The target is a coiled coil domain-containing protein from Nitrosomonas sp.

Target sequence (residues unprefixed): MLPEDKKAYLQKITDQLTEWEAKIDTLKAKGEHLAEEAKQEFEEQMAEMNEKRAELSAYLDELTDKADDLWEDVKEEAEEKWDQISATVDHFISKFK

Starting antibody Fv (H: heavy, L: light, each numbered sequentially): VH: EVQLQQSGAELVRPGALVKLSCKASGFDLAKFVIHWVKQRPEQGLELIGWIYLAEGVAIYDPKFQDKASITADTSSNTAYLQLSSLTSEDTAVYYCARKRHGALDYWGQGTTLTVSS VL: DIKMTQSPSSMSASLGESVTITCKASRDVYNELSWYQQKPWKSPKTLIYYASRLADGVPSRFSGSGSGQDYSLTISSLESDDTATYYCLQSFSAIPTFGSGTKLELK

Modelled complex:
Amino acid sequence: MLPEDKKAYLQKITDQLTEWEAKIDTLKAKGEHLAEEAKQEFEEQMAEMNEKRAELSAYLDELTDKADDLWEDVKEEAEEKWDQISATVDHFISKFK
Amino acid sequence: EVQLQQSGAELVRPGALVKLSCKASGFDLAKFVIHWVKQRPEQGLELIGWIYLAEGVAIYDPKFQDKASITADTSSNTAYLQLSSLTSEDTAVYYCARKRHGALDYWGQGTTLTVSS
Amino acid sequence: DIKMTQSPSSMSASLGESVTITCKASRDVYNELSWYQQKPWKSPKTLIYYASRLADGVPSRFSGSGSGQDYSLTISSLESDDTATYYCLQSFSAIPTFGSGTKLELK
Repeated sequence: MLPEDKKAYLQKITDQLTEWEAKIDTLKAKGEHLAEEAKQEFEEQMAEMNEKRAELSAYLDELTDKADDLWEDVKEEAEEKWDQISATVDHFISKFK
Repeated sequence: EVQLQQSGAELVRPGALVKLSCKASGFDLAKFVIHWVKQRPEQGLELIGWIYLAEGVAIYDPKFQDKASITADTSSNTAYLQLSSLTSEDTAVYYCARKRHGALDYWGQGTTLTVSS
Repeated sequence: DIKMTQSPSSMSASLGESVTITCKASRDVYNELSWYQQKPWKSPKTLIYYASRLADGVPSRFSGSGSGQDYSLTISSLESDDTATYYCLQSFSAIPTFGSGTKLELK
């Protein structure tokens, strides 16, 4: 990773996490119309996604000033967490279309 | 660098309509959920509703459903709160705020609305 | 509709004391709860997000705790600058709701 690209990449990931937060909020409004059993499952999965998103956001904020040679390990962990959140949200959206 | 600049104080008569603005700088307003919050004199905070412009979603607290209309404009990076059929109960400071990390992390300076006969 | 019961509504405390403010939600909000400080004539300022995480620039003498329905804000080693009104906010539901506020005054 080029050092000057680190800031741009962190911003891109932060922007993507912010977008997922907003989409989760939109899904909360849809979730109000679910049957009770499905609603509880929906709420628990949304809470899990929000917890992981918040953890990753805090982790990235702490690492913005870290040395560039640590960046590749942070990048891989962030992409893995983002992929997991993305897959969960896509599954939920398709389930409630 | 992040700023939410709200429109100036308003003095209006009962029954009127007012449109308050909240201009974002330092970020793309469309990518965030923007909340509107009401605070009556010496009272607490209450949420009016929020907008997510990227998907065209606006959601309202039921008690403001017939009072408030929340819109936004990507070209001006500005959110709006329209209040109709104004009464003395609408006299308040109105804040816009950005949501990030599950909290309202940045707030506008507030717009004072006074409804007086 | 999730109701937030915040207590106490007001309190007085001395410099250097530790105080705790509580919010009880009418249902589990899964730690999607934040705390705000508001001084007269000013916009609220974020203190705590996600129940226990300290916001940037907030002194470490502020801390949040709790889970489920029961949440607390603790201010240790009170300073005169802590005179303010404090609010909790649950943001788990589609329409977030604030607690009624706690006015803190230093003796």

Every structure and outcome here was computed, and none was measured.

## Variant 1

The first mutations were H:Arg100Lys + H:Gly102Tyr + L:Tyr30Asp. H:Arg100 had grazed Thr14, Thr18 and Glu21, H:Gly102's backbone had hydrogen-bonded to Glu21, and L:Tyr30 had rested on Ala47. Predicted affinity hardly moved, so the starting design remained the current lead. H:Tyr102 added hydrogen bonds to Asn50 and Arg53, with no net benefit in this combination.

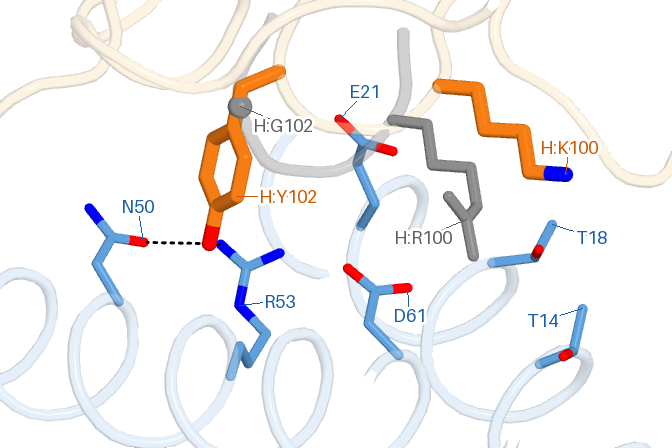
H:Gly102Tyr and H:Arg100Lys near Glu21, Asn50 and Arg53, with old side chains gray, new ones orange and target residues blue. The close-ups each come from a single predicted structure, whose polar contacts are dashed; the text follows the consensus of the predictions, so the two can differ.

## Variant 2

H:Phe32Gly + H:Val33Leu + H:Arg100Ile replaced residues lying against Thr18 and Ala22, plus the loosely engaged arginine. The modelled interface was about as good as before. H:Leu33 also reached Glu21 and Asp25, perhaps offsetting the lost ring's packing on Thr18.

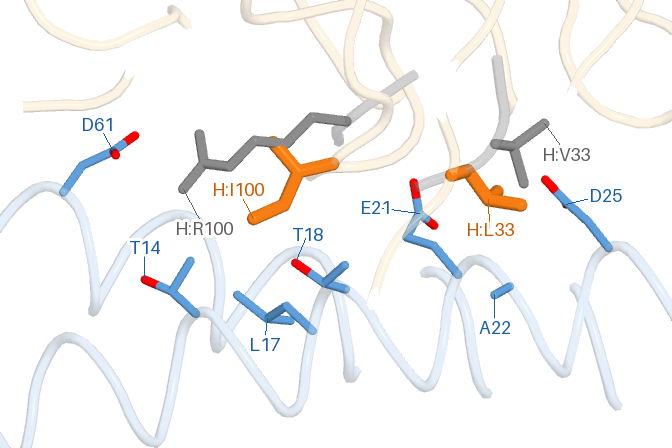
H:Val33Leu and H:Arg100Ile near Thr18, Glu21, Ala22 and Asp25.

## Variant 3

Next came H:Ile59Phe + L:Tyr50Val + L:Ser91Glu. The originals had packed on Ala29, packed on Ala54 and made a backbone hydrogen bond to Lys28, respectively. Predicted binding held level. H:Phe59 extended to Glu32 while L:Val50 only brushed Ala54, a possible trade-off.

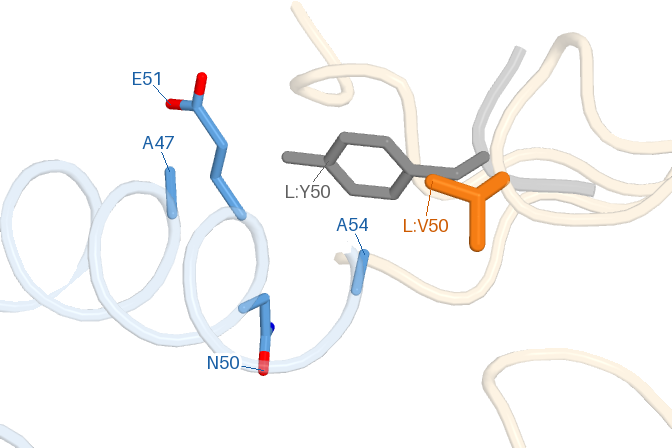
L:Tyr50Val near Asn50, Glu51 and Ala54.

## Variant 4

L:Ser91Thr alone altered the residue whose backbone bonded to Lys28. Predicted affinity was essentially unchanged. The bond persisted, as it had with glutamate, which suits a contact that needs no particular side chain.

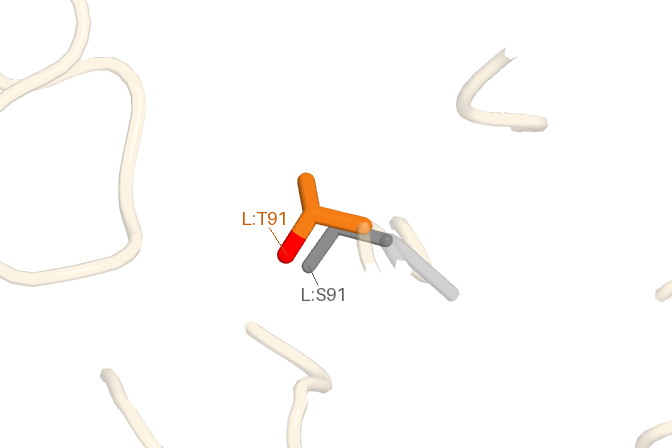
L:Ser91Thr, with no target residue close enough to draw.

## Variant 5

H:Val33Thr + H:Arg100Tyr + L:Ser91Thr revisited the Ala22 contact, the arginine skimming Thr14 and Thr18, and the Lys28 bond. This variant was predicted to bind better and became the current lead. H:Tyr100 packed on both threonines, H:Thr33 stayed on Ala22, and H:His101 gained a hydrogen bond to Ser57. A ring covering threonine methyl groups is a plausible explanation, though it was not isolated.

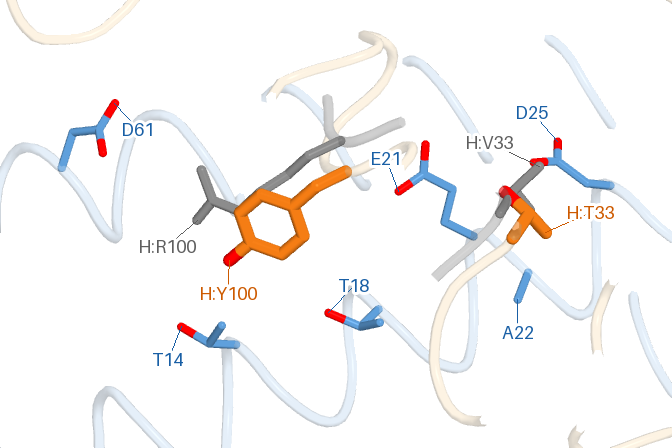
H:Arg100Tyr and H:Val33Thr near Thr14, Thr18 and Ala22.

## Variant 6

L:Tyr50His swapped the ring lying on Ala54. The modelled interface neither improved nor deteriorated appreciably, and the lead stood. Histidine kept that packing and hydrogen-bonded to Glu51, so a smaller polar ring apparently sufficed.

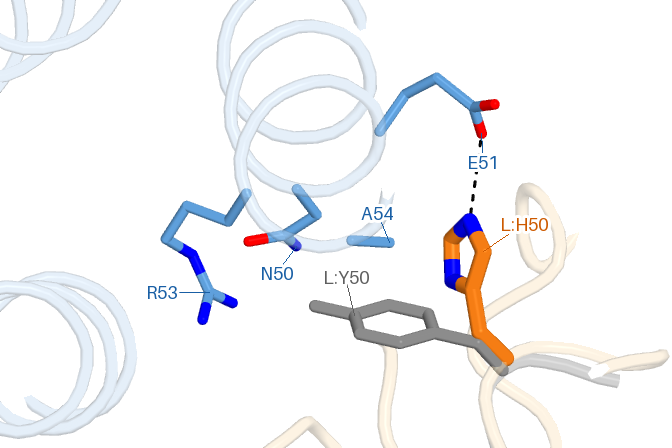
L:Tyr50His near Glu51 and Ala54.

## Variant 7

H:Lys99Asn + L:Arg27Met + L:Tyr50Asp changed a lysine salt-bridged to Glu21 and Asp25, an arginine paired with Glu43, and the ring on Ala54. Predicted affinity was lower. H:Asn99 managed only a hydrogen bond to Asp25, and L:Met27 scarcely met Glu43. New salt bridges, including L:Asp50 to Arg53, probably could not repay those lost on this acidic surface.

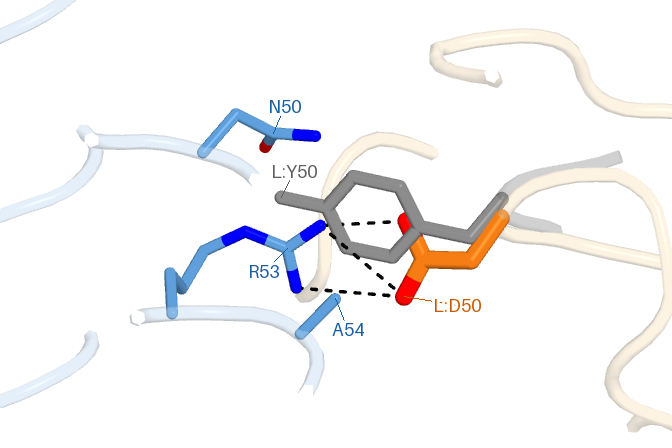
L:Tyr50Asp near Asn50, Arg53 and Ala54.

## Variant 8

Before H:Lys31Leu + L:Arg27Ser + L:Arg53Lys, H:Lys31 had skimmed Thr18 and Ala22, L:Arg27 had paired with Glu43, and L:Arg53 had bonded to Ala54's backbone. The variant was predicted to bind worse. H:Leu31 remained peripheral and neither light-chain replacement held a steady contact, suggesting that arginine's reach mattered at one or both sites.

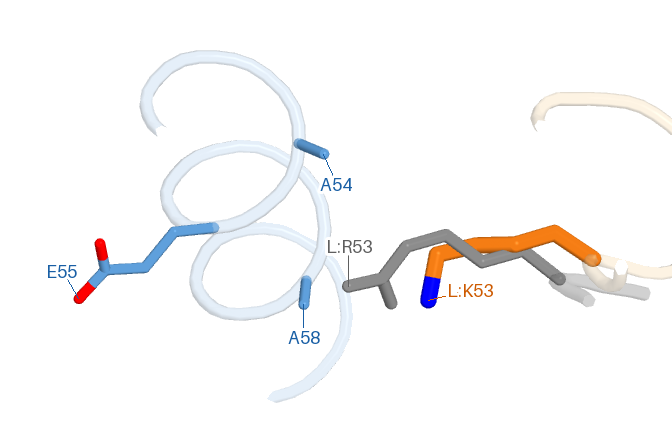
L:Arg53Lys near Ala54, Glu55 and Ala58.

## Variant 9

L:Phe92Ile replaced a ring nestled against Glu43 and Met46. The modelled interface deteriorated. Isoleucine touched Glu43 and Ala47 but missed Met46, so the loss of aromatic packing on methionine was the likely cost.

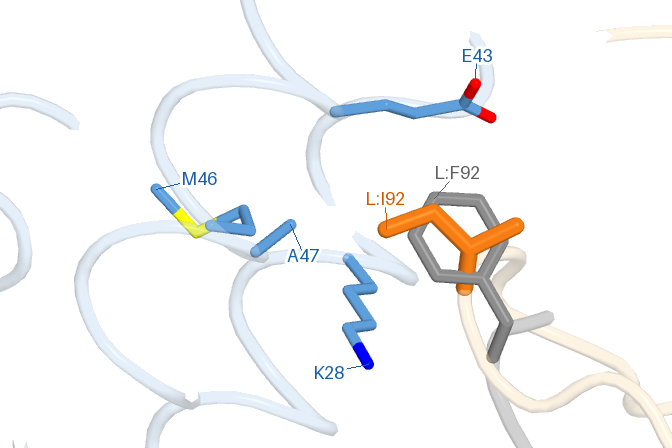
L:Phe92Ile near Glu43, Met46 and Ala47.

## Variant 10

L:Tyr30Val shortened the side chain resting on Ala47. Predicted affinity fell. Valine still packed there, and the contacts do not explain the drop.

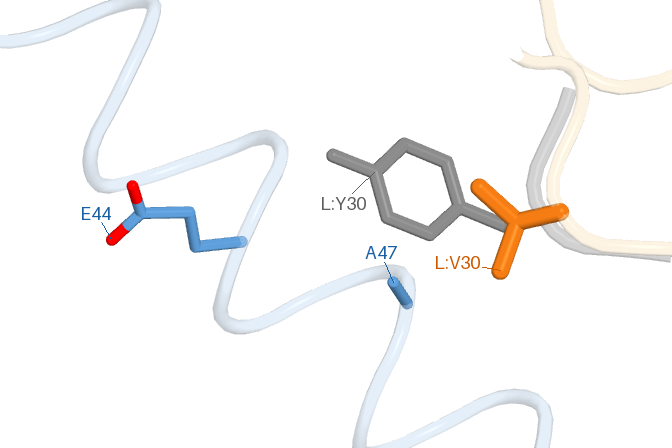
L:Tyr30Val near Glu44 and Ala47.

## Variant 11

H:Gly102Phe added a ring where there had been only a backbone bond to Glu21. Predicted affinity was higher, making this the current lead. The bond survived, the ring packed on Asn50, Arg53 and Ala54, and L:Tyr50 gained contacts with Glu51. Phenylalanine probably filled space that glycine had left empty.

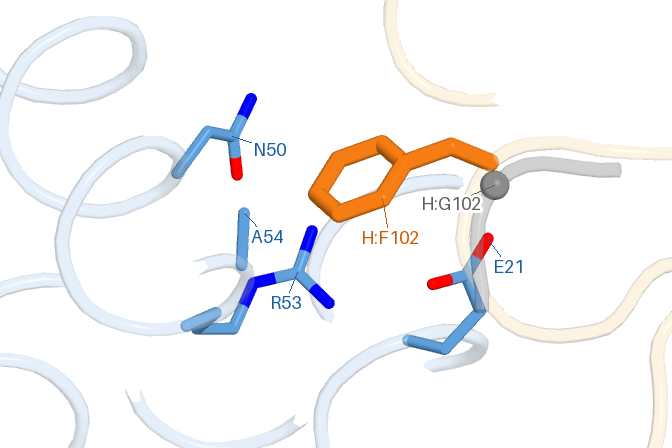
H:Gly102Phe near Glu21, Asn50, Arg53 and Ala54.

## Variant 12

In L:Tyr30Phe + L:Tyr50Asn + L:Ser93Asp, the first tyrosine had lain on Ala47, the second had engaged Asn50, Glu51 and Ala54, and the serine had grazed Lys28 and Glu32. This combination was predicted to bind worse. L:Phe30 stayed on Ala47, but L:Asn50 retained only a glancing touch on Ala54, and L:Asp93 put negative charge beside Glu32. Either could have hurt.

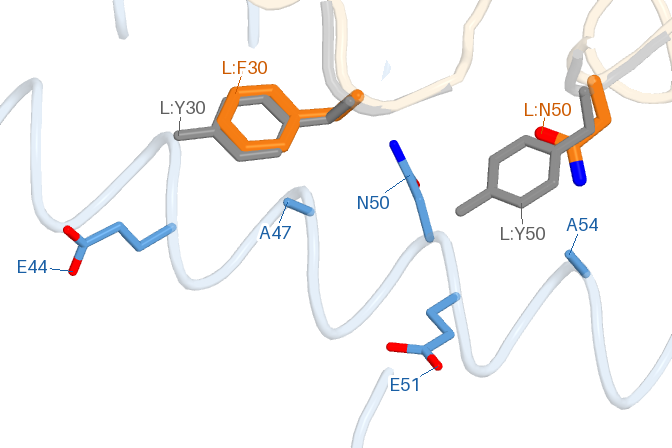
L:Tyr50Asn and L:Tyr30Phe near Ala47, Glu51 and Ala54.

## Variant 13

H:Tyr52Trp + H:Glu55Asp + H:Val57Asn altered three residues around Thr26, of which the tyrosine also covered Ala22 and the glutamate brushed Lys23. Predicted binding was much the same, leaving the lead in place. H:Trp52 added packing on Lys23 while H:Asn57 lost steady contact, effects that may have cancelled.

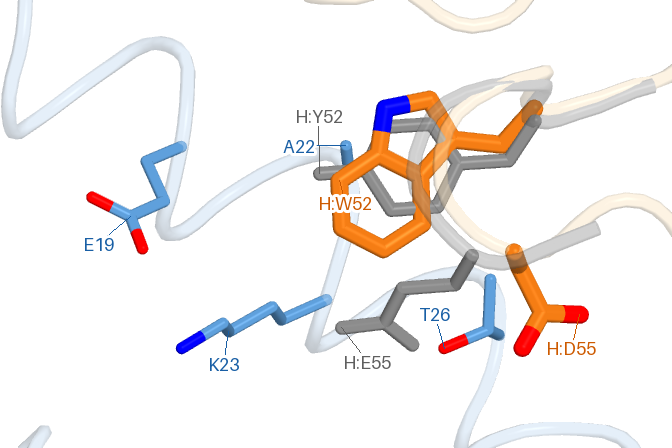
H:Tyr52Trp and H:Glu55Asp near Ala22, Lys23 and Thr26.

## Variant 14

H:His101Ser + L:Tyr30Lys + L:Ala94Ser changed a histidine bonded to Glu21 and Ser57, the tyrosine on Ala47, and an alanine touching Lys28, Ala29 and Glu32. The modelled interface improved, and all three were carried forward. H:Ser101 kept both hydrogen bonds, L:Lys30 still packed on Ala47, and L:Ser94 added a side-chain bond to Glu32. That bond, or positive charge near an acidic stretch, may have helped, but the contributions cannot be separated.

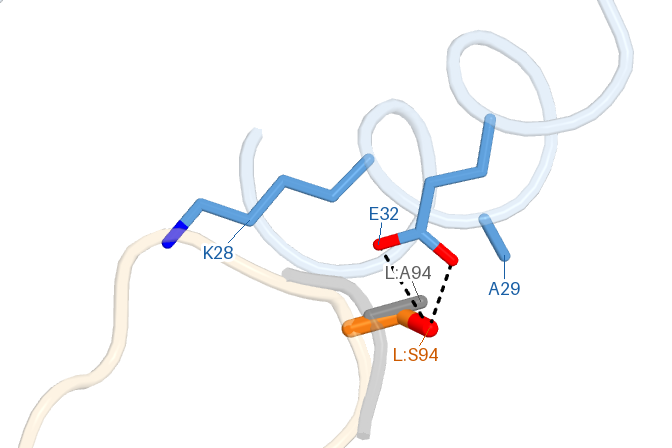
L:Ala94Ser near Lys28, Ala29 and Glu32.

## Variant 15

H:Phe102Ile + L:Tyr49Asn + L:Phe92Ile removed three rings: one on Asn50, Arg53 and Ala54, a framework one skimming Ser57, Ala58 and Asp61, and one on Glu43 and Met46. Predicted affinity was far lower. H:Ile102 and L:Asn49 had no steady contacts, L:Ile92 only grazed Lys28, and H:Lys99 lost its Glu21 salt bridge. The smaller side chains presumably could not replace the rings' broad packing.

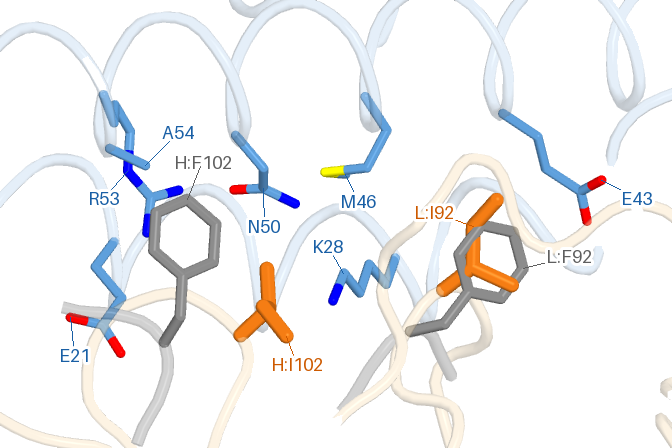
H:Phe102Ile and L:Phe92Ile near Glu43, Met46, Asn50 and Arg53.

## Variant 16

H:Phe102Tyr added a hydroxyl to the ring on Asn50, Arg53 and Ala54. The variant was predicted to bind worse. Tyrosine kept that packing and bonded to Asn50's backbone, but L:Asn31 lost its bond to Glu51 and L:Tyr50 its packing on Asn50. The hydroxyl may have disturbed these neighbours.

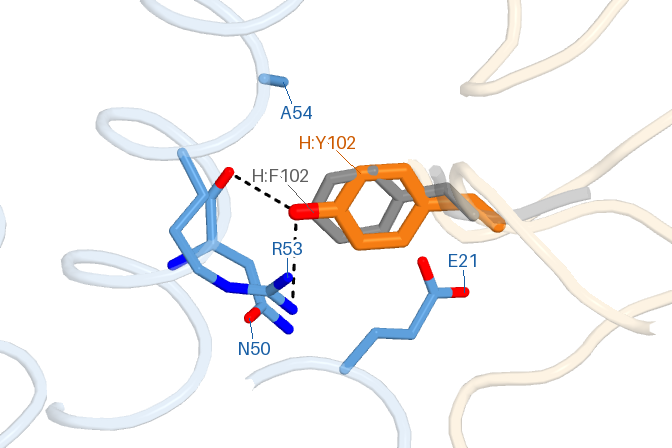
H:Phe102Tyr near Asn50, Arg53 and Ala54.

## Variant 17

H:Ser101Tyr + L:Tyr50Arg + L:Ser93Gly replaced the serine bonded to Glu21 and Ser57, the tyrosine spanning Asn50, Glu51 and Ala54, and the serine near Lys28 and Glu32. The modelled interface deteriorated sharply. The binder shifted, with H:Tyr101 on Thr14, Leu17 and Leu60 and L:Arg50 paired with Asp61, while H:Trp50 and H:Tyr52 left Thr26. The new side chains possibly did not fit the earlier pose.

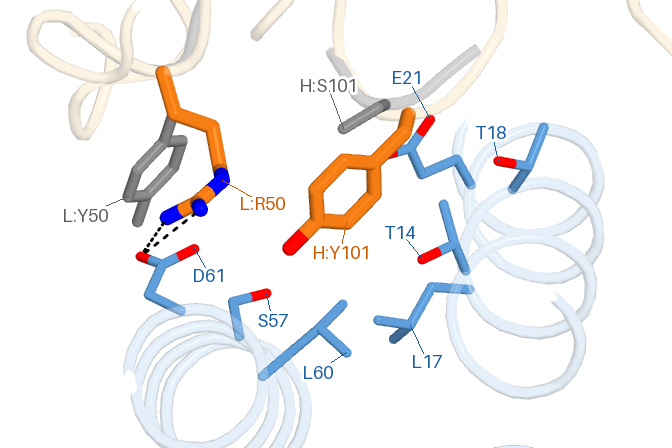
H:Ser101Tyr and L:Tyr50Arg near Leu17, Leu60 and Asp61, with the old binder laid onto the new pose.

## Variant 18

L:Tyr50Lys + L:Arg53Asn + L:Phe92Asp changed two residues packed on Ala54, the tyrosine also holding Asn50 and Glu51, plus the ring on Glu43 and Met46. This variant was predicted to bind far worse. L:Lys50 and L:Asn53 made no steady contact, and L:Asp92 merely brushed Lys28. A new salt bridge from L:Lys30 to Glu43 apparently could not offset so much lost packing.

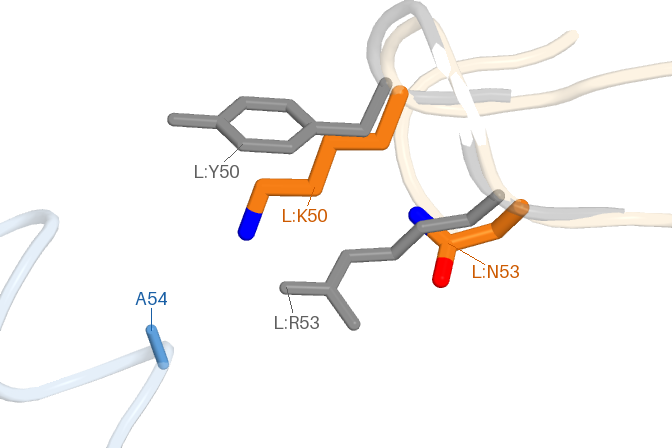
L:Tyr50Lys and L:Arg53Asn near Ala54, with the old binder laid onto the new pose.

## The final design

Variant 14 was the best overall, with a confidently modelled interface and far higher predicted affinity than the start. It carried H:Val33Thr + H:Arg100Tyr + H:His101Ser + H:Gly102Phe + L:Tyr30Lys + L:Ser91Thr + L:Ala94Ser.

Final sequence: VH: EVQLQQSGAELVRPGALVKLSCKASGFDLAKFTIHWVKQRPEQGLELIGWIYLAEGVAIYDPKFQDKASITADTSSNTAYLQLSSLTSEDTAVYYCARKYSFALDYWGQGTTLTVSS VL: DIKMTQSPSSMSASLGESVTITCKASRDVKNELSWYQQKPWKSPKTLIYYASRLADGVPSRFSGSGSGQDYSLTISSLESDDTATYYCLQTFSSIPTFGSGTKLELK

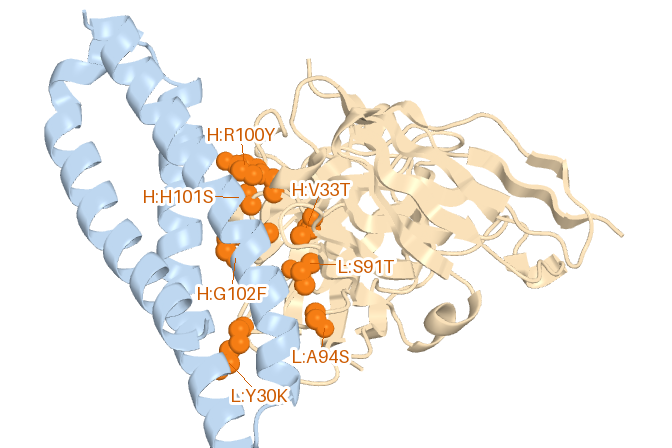
The final complex, with the target pale blue, the binder pale orange and side chains differing from the start as orange spheres.

The predictions favored aromatic rings against this target's helices. The clearest cases, each tested alone, were H:Phe102 on Asn50, Arg53 and Ala54, and L:Phe92 on Glu43 and Met46. With less direct support, they favored H:Tyr100 over Leu17 and Thr18, and L:Tyr50 at Glu51 and Ala54, where histidine was tolerated in an earlier lead.

They also favored meeting the target's charges, with H:Lys99 at Glu21 and Asp25 and L:Arg27 at Glu43, although both were only mutated in combinations. L:Glu32, never varied, paired with Lys28. Small hydroxyl side chains suited H:101 and L:94, bonding to Ser57 and Glu32.

The mutations to avoid, on these predictions, were isoleucine at L:92, valine at L:30 and tyrosine in place of H:Phe102. Combinations with a charged residue at L:50, a shortened L:53, an acid at L:92 or L:93, or tyrosine at H:101 also fared worse, despite sometimes forming new salt bridges.